Engineer: The target is a DUF882 domain-containing protein from Bacillota, with this sequence: MRQNDIRVSENFMLYEFESPDTHEVIVHQKLIECLQKLRYKYGSTIINSGYRTLEHNKKVGGVADSQHRYGKAVDIHLKSSWTPERLADLAKECGFTGIGLYKTFVHMDIRDTPVRFDNR

The starting minibinder is: DDLEQFLEILAKMLEIVEKAAKEGPSDVALRVRRRGDELEAEVEVRSPGYRFTVRILLRLLERA

Analyst: All structures and outcomes here are computed rather than measured.

Engineer: How does the binder swap R33->L affect complex formation?

Analyst: Complex formation is predicted to be disfavoured. R33, on the binder's first strand, lies against target E24, and with leucine no reliable binding pose emerges. A positive side chain probably suits that acidic neighbour better.

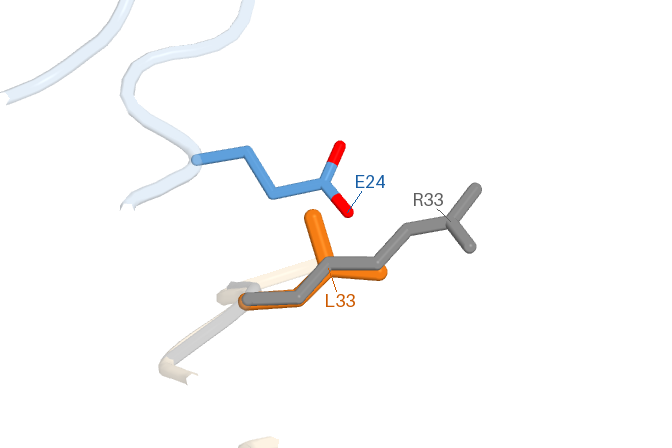
R33->L beside target E24, with the old side chain gray, the new one orange and target residues blue. Each close-up shows one of several predicted models, with close polar atoms joined by dashes; the description keeps to bonds found in a majority of the models.

Engineer: Is L30->A a help, a hindrance or neither?

Analyst: A predicted hindrance. Binder L30, on the same strand, touches target L14 and makes a backbone hydrogen bond with target V27. The variant's placement is uncertain, but alanine presumably supplies too little hydrophobic bulk.

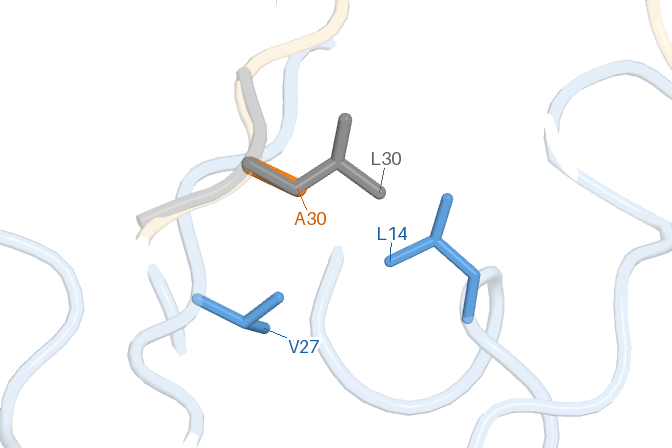
L30->A with target L14 and V27.

Engineer: Say what V28->R/L30->V does to the interaction.

Analyst: It is predicted to loosen it greatly, leaving no dependable pose. In the parent sequence, these strand positions pair backbone to backbone with target Q29 and V27, respectively. The added charge or the shorter side chain could unsettle that pairing, but this trial cannot separate them.

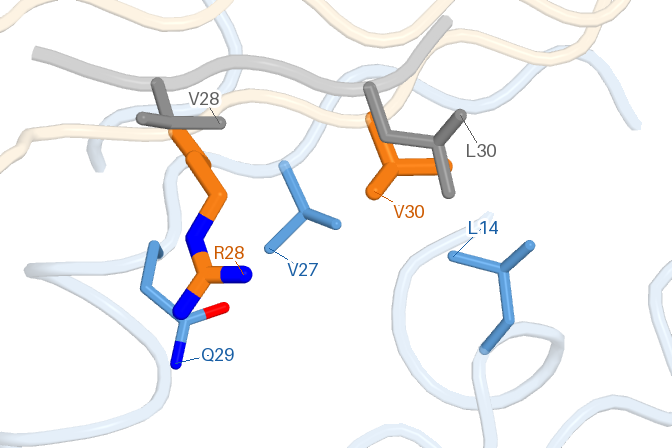
V28->R/L30->V with target L14, V27 and Q29.

Engineer: Does L14->E/V32->H improve affinity?

Analyst: No, predicted affinity drops sharply. Binder L14, on the first helix, only grazes target I6 and R7. Binder V32 nestles against target L14 and V25, pairing with the latter's backbone. The variant has no clear pose; either polar replacement could be costly near these hydrophobic residues.

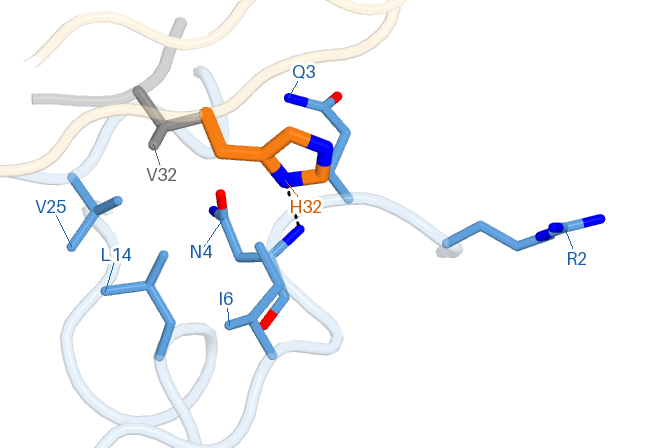
V32->H with target residues including I6, L14 and V25.

Engineer: I need a binder at least as good as the parent sequence. Does L10->Q clear that bar?

Analyst: No, it is predicted to fall short. L10, on the binder's helix, rests against target I6. The variant cannot be placed reliably, and glutamine's amide is probably a poorer partner for isoleucine.

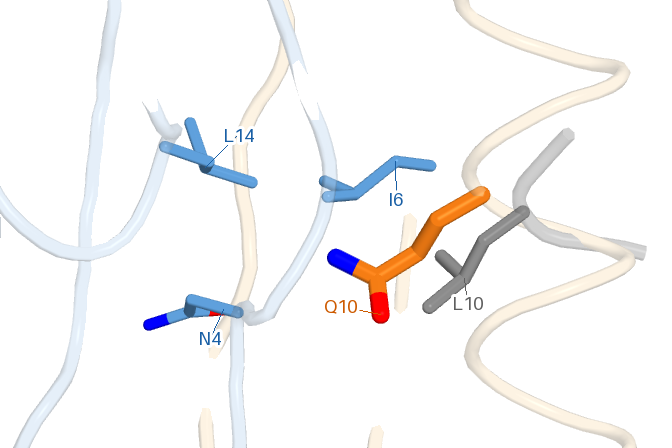
L10->Q with target N4, I6 and L14.

Engineer: Predict the effect of R31->E on complex formation.

Analyst: It is expected to be strongly disfavoured. R31, on the binder's strand, forms a salt bridge with target E24 and leans on target I26. No trustworthy pose remains, plausibly because glutamate turns attraction into repulsion.

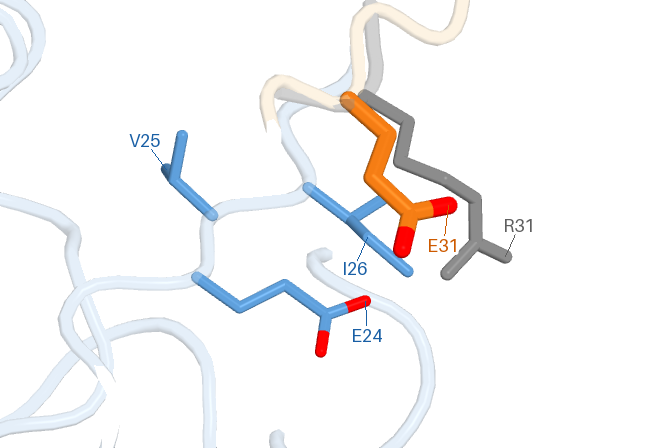
R31->E, laid onto the parent sequence's pose, with target E24, V25 and I26.

Engineer: What is your verdict on V32->F?

Analyst: A large predicted hindrance, with the binding mode unresolved. Phenylalanine is hydrophobic like valine, so its ring may simply be too large where the strand meets target L14 and V25.

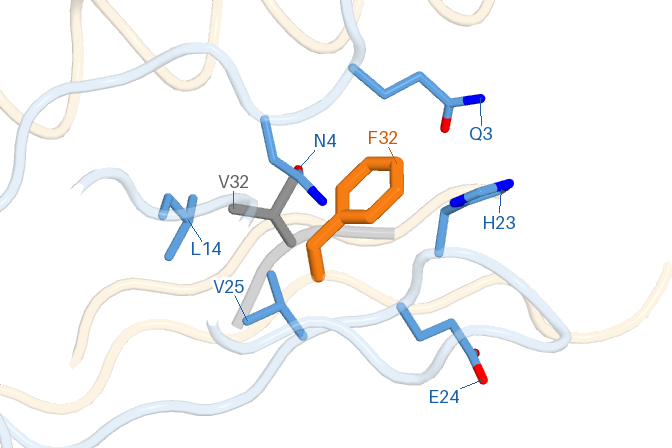
V32->F with target residues including Q3, L14 and V25.

Engineer: What does D27->N do to the interaction?

Analyst: It loosens the modelled interaction greatly. D27, on the binder's strand, hydrogen-bonds to target H28, whereas the variant has no convincing pose. Asparagine is similar in size, which suggests that the carboxylate itself matters.

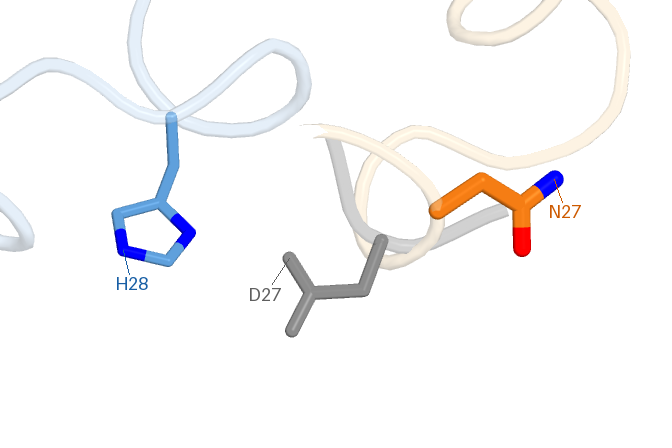
D27->N, laid onto the parent sequence's pose, with target H28.

Engineer: Does R31->F improve affinity?

Analyst: No, predicted affinity drops, though less than with glutamate. The pose is uncertain, but phenylalanine cannot form the salt bridge to target E24. Removing the charge may cost less than reversing it.

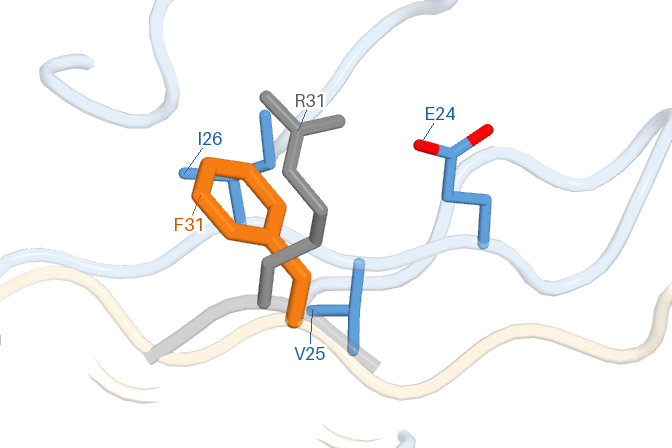
R31->F, laid onto the parent sequence's pose, with target E24, V25 and I26.

Engineer: Does L30->Q at least match the parent sequence?

Analyst: No, it is predicted to fall far short, without a settled pose. Glutamine fares worse than alanine, suggesting that beside target L14, polarity is more damaging than lost bulk.

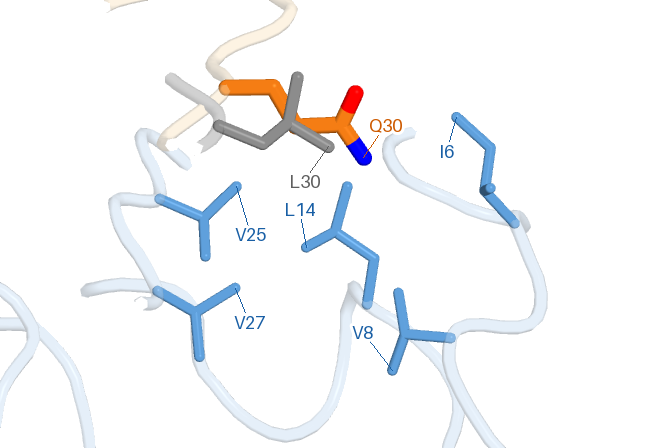
L30->Q with target I6, V8, L14, V25 and V27.

Engineer: What do you predict for R34->Q?

Analyst: Complex formation is predicted to be about unchanged, so the parent sequence stays. R34, on the binder's strand, lies against target Q3, which glutamine only brushes. Elsewhere, binder E4 gains contact with target M1, while binder V32 loses contact with target L14.

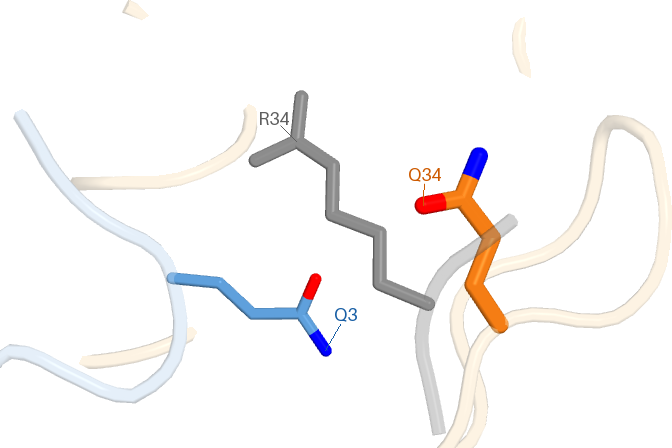
R34->Q with target Q3.

Engineer: Does R34->K help or hinder binding?

Analyst: It is predicted to hinder it, and no reliable pose emerges. Lysine keeps the positive charge yet fares worse than neutral glutamine. The original contact with target Q3 does not explain this.

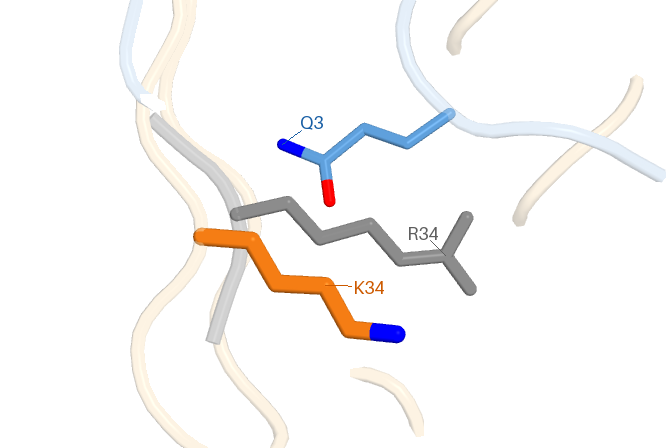
R34->K with target Q3.

Engineer: Say what V28->I does to the interaction.

Analyst: It is predicted to tighten it, and the swap enters the parent sequence. Isoleucine keeps the backbone hydrogen bond to target Q29 and adds packing against that residue, which may explain the gain. Binder L3, E4 and L7 also pick up target Q3, M1 and D5, respectively, while binder V32 and R34 lose their contacts with target L14 and Q3.

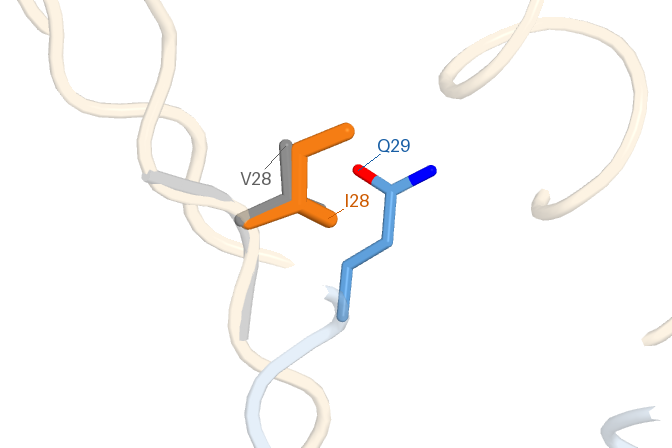
V28->I with target Q29.

Engineer: Does L14->W/E18->Q improve affinity?

Analyst: Yes, predicted affinity improves greatly, and both helix swaps carry forward. Where leucine only skims target I6, tryptophan reaches target V8 and Q29. Binder Q18 settles against target Q29, which glutamate hardly meets. Binder L7 also gains target I6, and binder V32 replaces L3 against target Q3. The large ring plausibly fills space between helix and target, though this trial isolates neither swap.

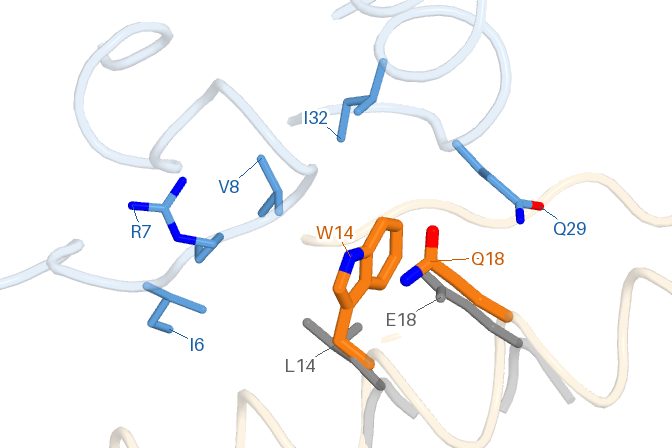
L14->W/E18->Q with target I6, R7, V8, Q29 and I32.

Engineer: Is L7->Q/L39->W at least as good as the parent sequence?

Analyst: No, it is predicted to fall short, so neither swap is kept. On the binder's helix, L7 touches target M1 and I6; glutamine keeps I6 but trades M1 for hydrogen bonds to the target backbone at R2 and N4. On the binder's second strand, L39 rests against target Q3, which tryptophan merely grazes and binder V32 also loses. The new hydrogen bonds apparently do not repay the lost packing, though either swap could be responsible.

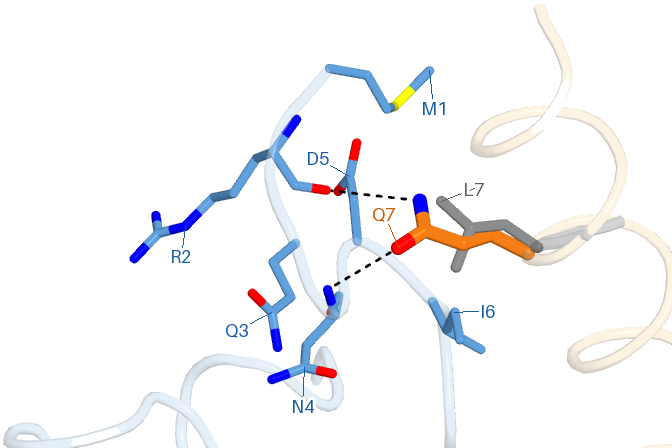
L7->Q with target residues M1 through I6.

Engineer: Predict the effect of I28->A on complex formation.

Analyst: It is predicted to be favoured, and alanine joins the parent sequence. The backbone hydrogen bond to target Q29 survives without isoleucine's packing. Binder W14 gains contact with target V27 and I32 and a hydrogen bond to the backbone of target V8. Meanwhile, binder Q18 loses its packing against target Q29, as does binder L30 against target L14 and V27.

Isoleucine beats valine before W14 and Q18 are present, so smaller is not simply better. The preferred size may depend on the neighbours, with alanine giving tryptophan room to settle.

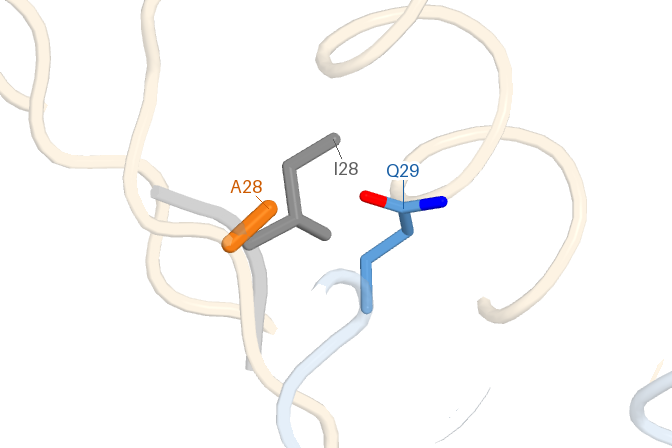
I28->A with target Q29.

Engineer: Is W14->V a help, a hindrance or neither?

Analyst: A large predicted hindrance, so tryptophan stays. Valine still touches target V8 but loses the hydrogen bond and the reach to target V27, Q29 and I32. Binder L30 regains target L14, while binder L7 and V32 lose target I6 and Q3, respectively. Tryptophan's broad ring and its NH donor probably both contribute.

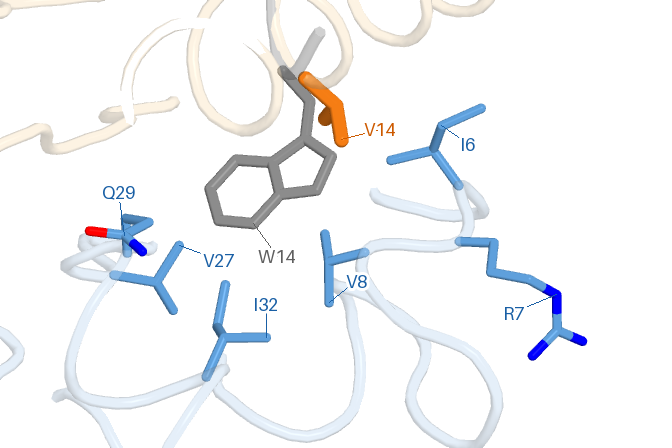
W14->V with target residues including V8, V27, Q29 and I32.

Engineer: Which design is best overall?

Analyst: The one carrying L14->W/E18->Q/V28->A, which has a confidently modelled interface and is predicted to bind far better than the start: DDLEQFLEILAKMWEIVQKAAKEGPSDAALRVRRRGDELEAEVEVRSPGYRFTVRILLRLLERA

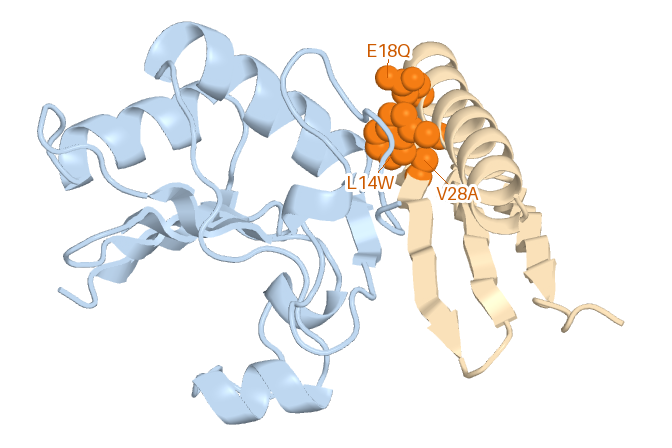
The whole final complex, with the target pale blue, the binder pale orange and the side chains changed by L14->W/E18->Q/V28->A as orange spheres.

Engineer: What does this target want from a binder?

Analyst: The predictions favour a strand whose positions 28, 30 and 32 pair with the backbone of target Q29, V27 and V25. They favour leucine at binder position 30, compact valine at 32, aspartate at 27 for target H28, and arginines at 31 and 33 beside target E24.

On the binder's helix, they favour leucine at 10, and probably 7, against target I6. They also favour tryptophan at 14, reaching target V8, V27, Q29 and I32, together with alanine at strand position 28.

They argue against a small or polar residue at binder position 30, a bulky ring at 32, glutamine at 10, lysine at 34 and shrinking W14. They also disfavour removing the charges at 27, 31 and 33, and reversing the one at 31 is especially costly.